Substitutions in a minibinder against a DUF4303 domain-containing protein

The target was a DUF4303 domain-containing protein from Actinomycetes.

Target sequence: MRDGTDLERLRGAFAELNERGFGADFDLAWRAFTKQDAAAETPRGPKGFLYSYAQAYADAFYAEEGWGVAEQPMPDWVKNEIEAMKPELLAAAGIDPDEHAETVEGVERGDYDADELHDDYVALVEEWEKIDDNHARVREALRHERIHRWHTLLRPLVIGWYSPDHLGEIVEVLTSYGLDVTPPPNEKTVIFVNPSPPQPASG

Starting binder sequence: SEYDDGELILMKLSLQQTARYIRYLVRKIVREKPGYRKEARKLLKKARKVKRIVKRTKNAEVYLKANKQLDEIEDKLEEILAQ

This is the structural model for those sequences.
Amino acid sequence: MRDGTDLERLRGAFAELNERGFGADFDLAWRAFTKQDAAAETPRGPKGFLYSYAQAYADAFYAEEGWGVAEQPMPDWVKNEIEAMKPELLAAAGIDPDEHAETVEGVERGDYDADELHDDYVALVEEWEKIDDNHARVREALRHERIHRWHTLLRPLVIGWYSPDHLGEIVEVLTSYGLDVTPPPNEKTVIFVNPSPPQPASG
Amino acid sequence: SEYDDGELILMKLSLQQTARYIRYLVRKIVREKPGYRKEARKLLKKARKVKRIVKRTKNAEVYLKANKQLDEIEDKLEEILAQ
């Protein structure tokens, strides 16, 4: 299974769950606020349903891309290039320079969450990558660490579910595809899919 | 309570995604409709306050109120973009 990604495993498992009589959709619209809302938008099956939000899925993988992610260090050369072009990148990203400066200062003071600064830098990196071959430069710099990271979970994926009699089957199918599942102890919590185990370092 | 822990986790995620979408809409307005820039910035500041409260709280009543607030902000931003 070294050639499979977490994304490929999730797609396979959800497809099988649909075939088994679940309404399984890991790309649900994030506006489905309550379980009742999600039930109205998720395909129904006689065994129940399960879902994950598209953006929650993207957040689970952004750590692989995220040199603007507060939890992963941005290499100095990338940061320096972004800072040198910051006014242009902010404009291209649609970020007000005064609001960005407030975000920086607020995070430094501890008034704002670091994820707000992270969100700004993700947008700045995305715009910076569009310039010339900067996308290729980033990919080259990360190449040896990125073989499967783009499609491998870096954080637990949260799966909402309702299946009073069939939770065991959901967990079994997810696990049979090689996913690392934390089953809920009861119907009042979520299912977590944990990142694949890290590969051992080679000598 | 009528909202279990799993539902609170998912509601919090939904709210965080709505707040991110609001930032996306504001960026789009700044780029495409600069005459509305100040209004969009005011709405973003309101959404950021709501996001901070949601992030630090595990409470259904707070989440329900935040949902109404973010929906209203999103609707105003969508109206601006439809101009």

Every structure and every effect on binding described here was computed rather than measured.

1. The first round made K55N in helix 2 of the binder, where the lysine rested against target D113. Predicted affinity was lower than for the starting design, which remained the baseline. The variant could not be placed reliably on the target, but a short, neutral amide may have been a poorer partner for aspartate than a long, positive side chain.

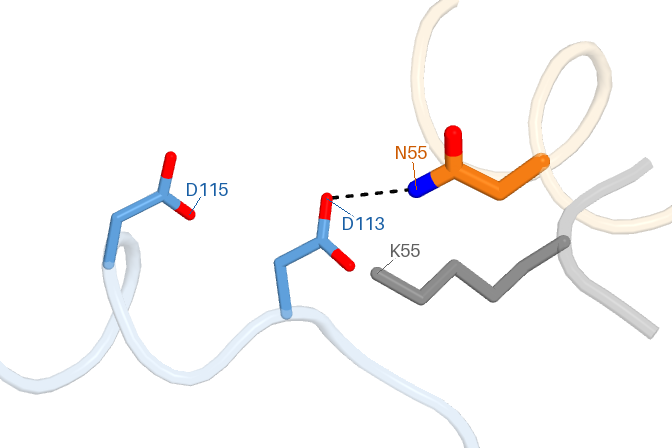
K55N is shown with target D113 and D115, with the old side chain in gray, the new one in orange and the target's residues in blue. Throughout, dashed lines are the polar contacts of just the one model drawn; the discussion ignores those that don't recur across predictions.

2. K55D replaced the same lysine, beside target D113, with an acid. Computed binding went down, and again no dependable binding mode emerged. Repulsion from target D113 and nearby D115 was plausible, although loss of the lysine's charge and reach could have explained both substitutions at this position.

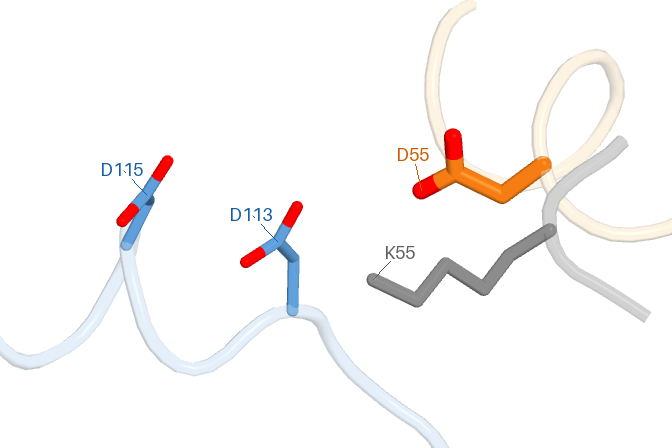
K55D is shown with target D113 and D115.

3. In helix 1, R31K changed a binder arginine that only grazed target A92, A93 and G94. The substitution was predicted to impair binding. The variant's placement was uncertain, but since the positive charge was retained, arginine's length or its guanidinium group may have mattered.

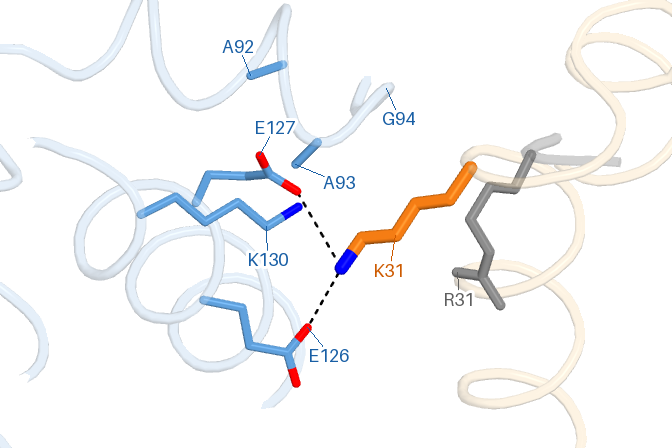
R31K is shown with target A92, A93, G94, E126, E127 and K130.

4. R31W put a large aromatic ring in place of that arginine, at the fringe of target A92 to G94. Predicted affinity was much lower, and the model gave no trustworthy arrangement of the complex. Both replacements suggested a preference for arginine here, though its faint contacts did not explain why.

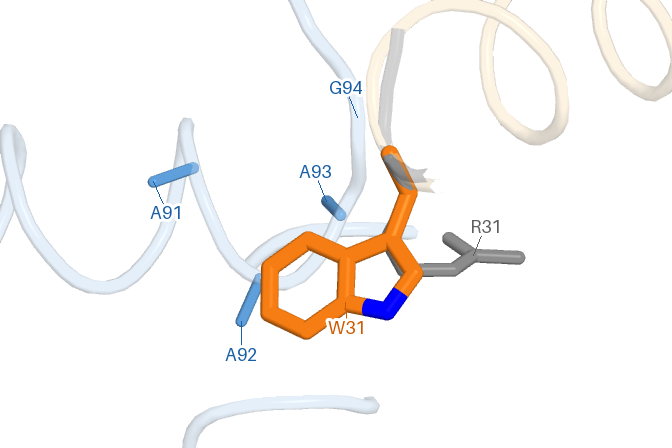
R31W, laid onto the earlier design's pose, is shown with target A91, A92, A93 and G94.

5. S14A removed a hydroxyl from helix 1, where the serine hydrogen-bonded to the backbone of target W30 and lay against target F33 and Y53. Computed binding went up, and the variant became the baseline. Alanine kept both aromatic contacts as the binder shifted on the target. Binder R23 gained salt bridges to target D115 and D119, while those from binder D4 to target K35 and from binder R20 to target D119 were lost. A small nonpolar group probably suited the two rings well enough to outweigh the hydrogen bond, although the shift may also have contributed.

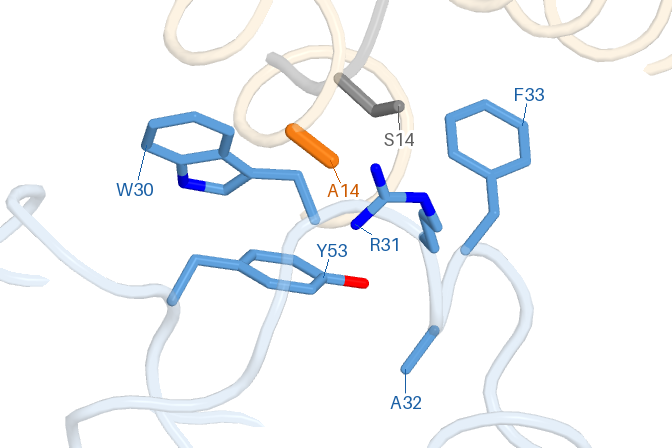
S14A is shown with target W30, R31, A32, F33 and Y53.

6. R23K+R52K exchanged two binder arginines for lysines. R23 in helix 1 formed salt bridges with target D115 and D119, and R52 in helix 2 paired with target E102 and E116 while touching Y112. Together the substitutions were predicted to impair binding. The binder moved: its K23 paired with target E116, D119 and D120, and its K52 stayed on target Y112 and hydrogen-bonded to the G110 backbone but made no salt bridge. Binder L10 lost target G160, and binder R27 lost its bridge to target D119. Conserving charge was apparently insufficient, though neither substitution was tested alone.

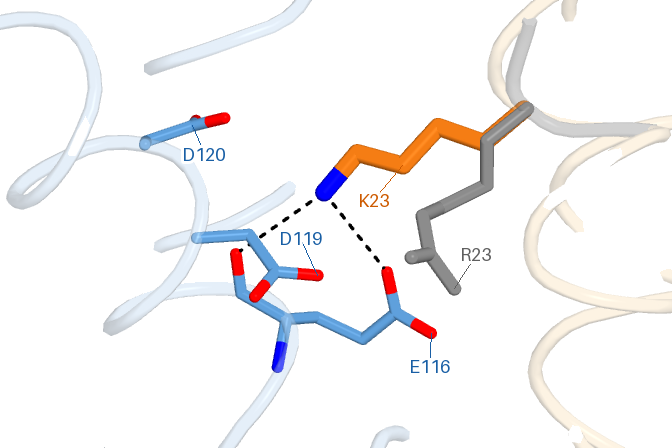
R23K is shown with target E116, D119 and D120, with the old binder laid onto the new pose.

7. M11Y introduced a phenol ring in helix 1, where the methionine leaned on target F33. Computed binding went down sharply. No reliable complex was obtained, so it could only be inferred that a flexible chain fitted against F33 more easily than a rigid, wider ring.

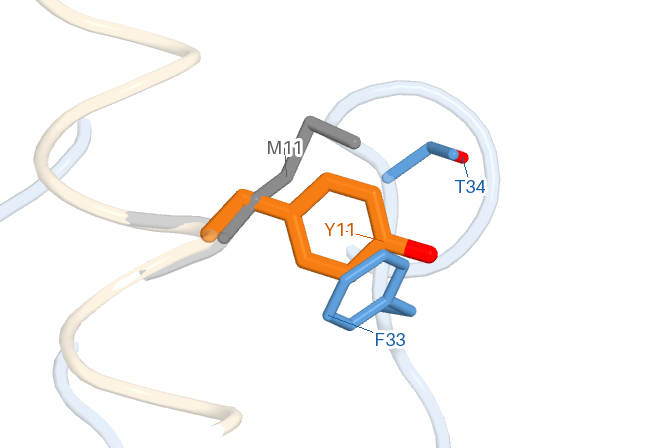
M11Y, superimposed on the earlier design's pose, is shown with target F33 and T34.

8. One helical turn along, L15N replaced another binder residue in contact with target F33. Predicted affinity was far lower. The asparagine found no lasting partner, and binder L10, A14 and Q17 lost contact with target G160, Y53 and W30, respectively. Gains elsewhere, including a salt bridge from binder R41 to target E99, did not compensate. A polar amide probably covered F33 poorly and loosened the neighbouring hydrophobic contacts.

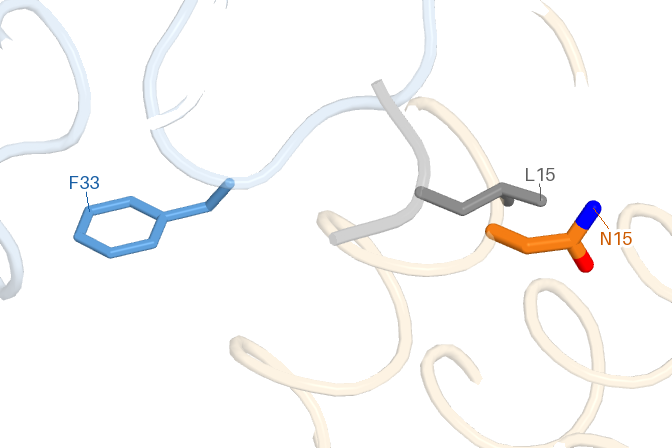
L15N is shown with target F33.

9. This round combined M11F+Y21F in helix 1, where the methionine touched target F33 and the tyrosine lay against target W30 and W67. The pair was predicted to impair binding severely. Neither phenylalanine held a stable contact, and the binder shifted, separating its E7 from target K35 and its L10 from target Y51. The result agreed with round 7 in suggesting that a ring fitted poorly at position 11, but a cost from removing the tyrosine hydroxyl could not be excluded.

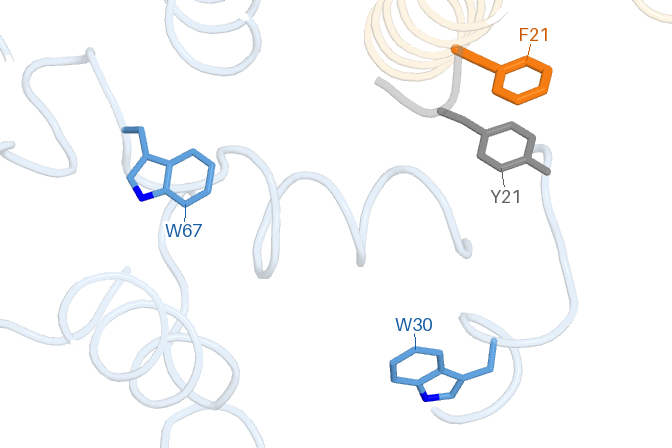
Y21F is shown with target W30 and W67.

10. R48I altered a helix 2 arginine that lay along target E116, hydrogen-bonded to its backbone and formed a salt bridge with target D120. Computed binding went down. Isoleucine still touched E116 but could make neither polar interaction, which was the likely cost on this acidic surface. Binder R37 also came close to the like charge of target K130.

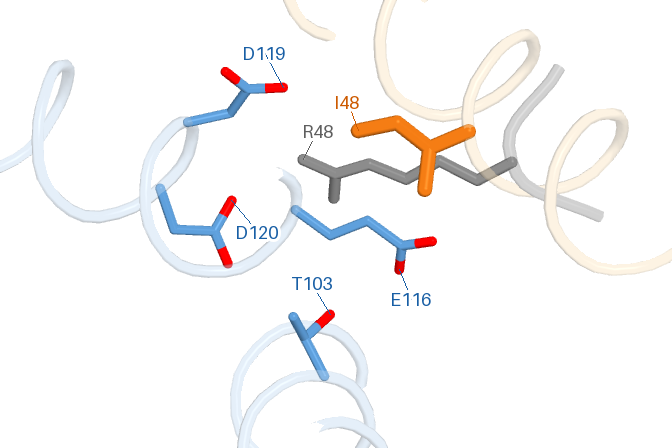
R48I is shown with target T103, E116, D119 and D120.

11. Earlier in helix 2, R37I replaced an arginine that hydrogen-bonded to the backbone of target A92. Predicted affinity was much lower than for the baseline. Isoleucine made no persistent contact. Although binder D4 regained its salt bridge with target K35, binder R27 lost its bridge to target D119 and binder Y63 left target F33. The arginine may have acted as a tether that helped position other parts of the interface.

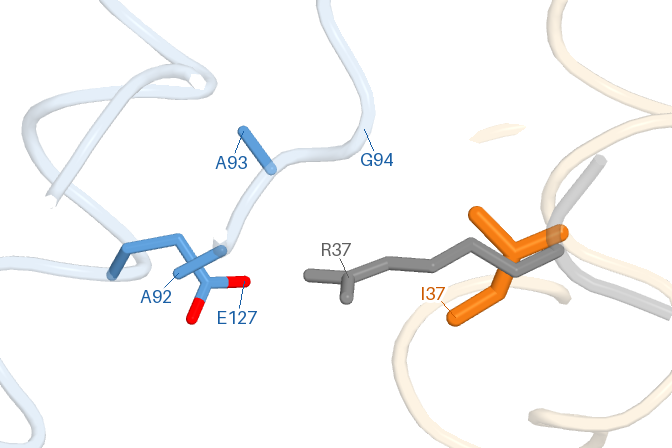
R37I is shown with target A92, A93, G94 and E127.

12. Y3L lay in the binder's N-terminal loop, where the tyrosine made only glancing contact with target T34. Computed binding went down steeply, and the variant had no well-defined position on the target. So slight a contact did not account for so large an effect.

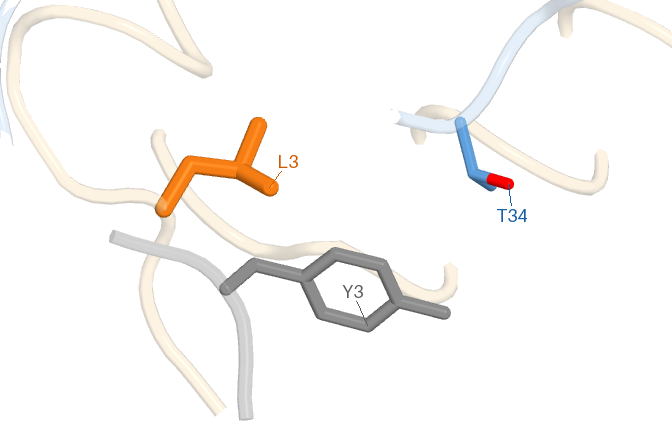
Y3L, laid onto the earlier design's pose, is shown with target T34.

13. L15Y+R27Y placed two tyrosines in helix 1, replacing the leucine against target F33 and an arginine paired with target D119. The combination was predicted to impair binding greatly. Its geometry could not be modelled with confidence. Loss of the leucine's fit against F33, as proposed in round 8, and loss of the salt bridge were both possible causes that this round could not separate.

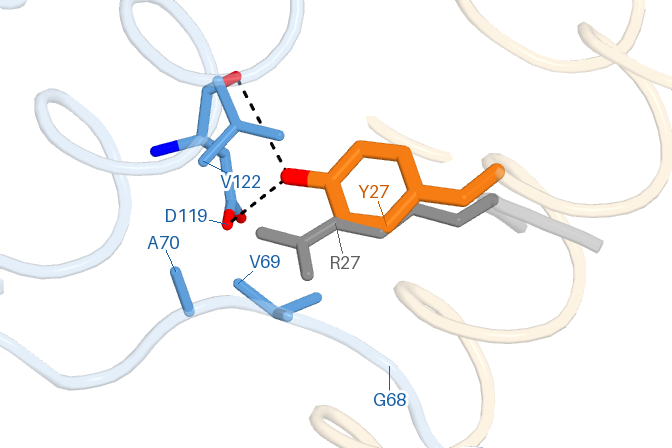
R27Y is shown with target G68, V69, A70, D119 and V122.

14. L10M was made on a baseline that still carried only S14A. This helix 1 leucine sat against target Y51, Y53, V158, G160 and V190, a largely hydrophobic patch formed partly by strands. Predicted affinity was higher, and the substitution was carried forward. Methionine kept those contacts and also reached target I159, probably because its longer, unbranched chain followed the surface more closely. Elsewhere, binder D5 gained a backbone hydrogen bond with target K188, and binder V30 and D71 met target G94 and R31, respectively. The salt bridges from binder R23 to target D115 and from binder R27 to target D119 were lost.

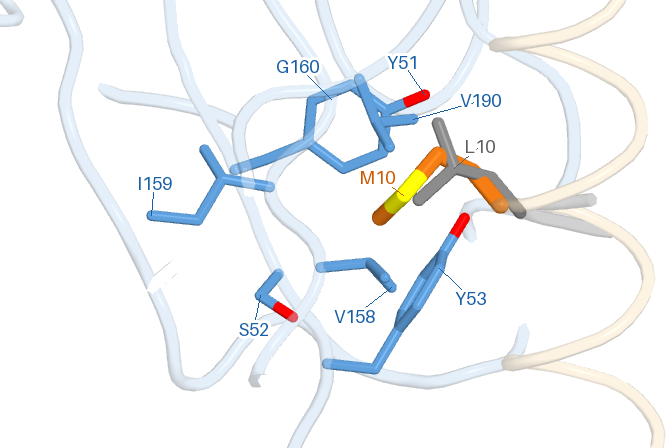
L10M is shown with target Y51, S52, Y53, V158, I159, G160 and V190.

15. T18G+R23L changed two residues of helix 1: a threonine that just brushed target W30 and an arginine that lay against target D119 in a salt bridge. The pair was predicted to improve binding and joined the baseline. Glycine remained at the margin of W30, and leucine still touched D119 without the charge pairing. In helix 3, binder L70 came against target W30 and binder E74 hydrogen-bonded to it, while binder Q17 and Y21 lost contact with it. Binder K51 also gained a salt bridge to target D113. Removing the threonine side chain may have let W30 settle against helix 3, but neither substitution could be credited alone.

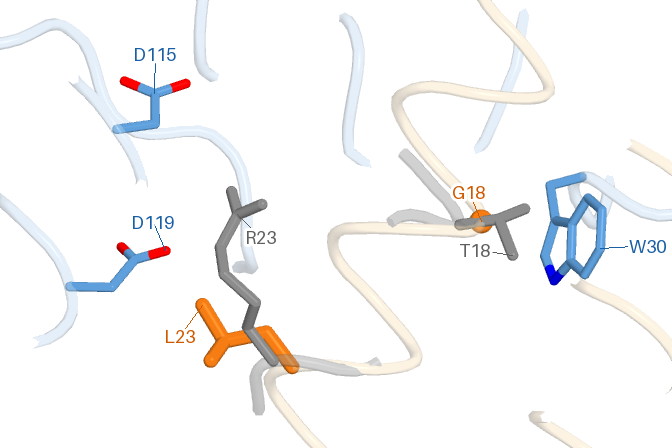
T18G+R23L is shown with target W30, D115 and D119.

The best design overall carried L10M+S14A+T18G+R23L. Its predicted affinity was far higher than that of the starting design, and its interface was modelled with confidence.

Final binder sequence: SEYDDGELIMMKLALQQGARYILYLVRKIVREKPGYRKEARKLLKKARKVKRIVKRTKNAEVYLKANKQLDEIEDKLEEILAQ

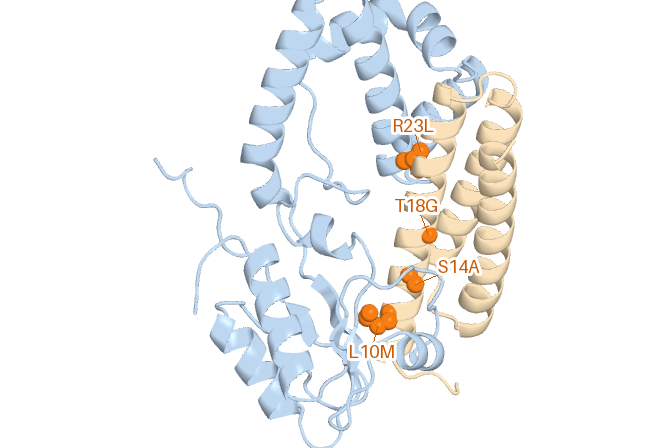
The whole final complex is shown with the target in pale blue, the binder in pale orange and the side chains that differ from the start as orange spheres.

The predictions favored a binder whose first helix presented closely fitting nonpolar side chains to the target's aromatic surface. Methionine suited binder position 10, against target Y51, Y53, V158 to G160 and V190, and alanine suited position 14, against target F33 and Y53. Binder M11 and L15 covered target F33, joined by L64 and N67 from helix 3, while binder Y21 and Y24 met target W67. Glycine at 18 and leucine at 23 were favored as a pair, in a design where binder L70 and E74 engaged target W30.

Around this core, the predictions favored complementary charge. Binder R20, R27, R48, K51 and R52 paired with target acids, chiefly those from D113 to E126, and binder D71, E74 and D75 paired with target R31. They also favored keeping binder Y3, R31, R37 and K55, despite their sparse contacts. The changes to avoid, by the same predictions, were an aromatic ring at position 11, a polar replacement for leucine at 15, isoleucine for arginine at 37 or 48, loss of the positive side chain at 55, and lysine as a stand-in for arginine at 31 or at 23 and 52 together.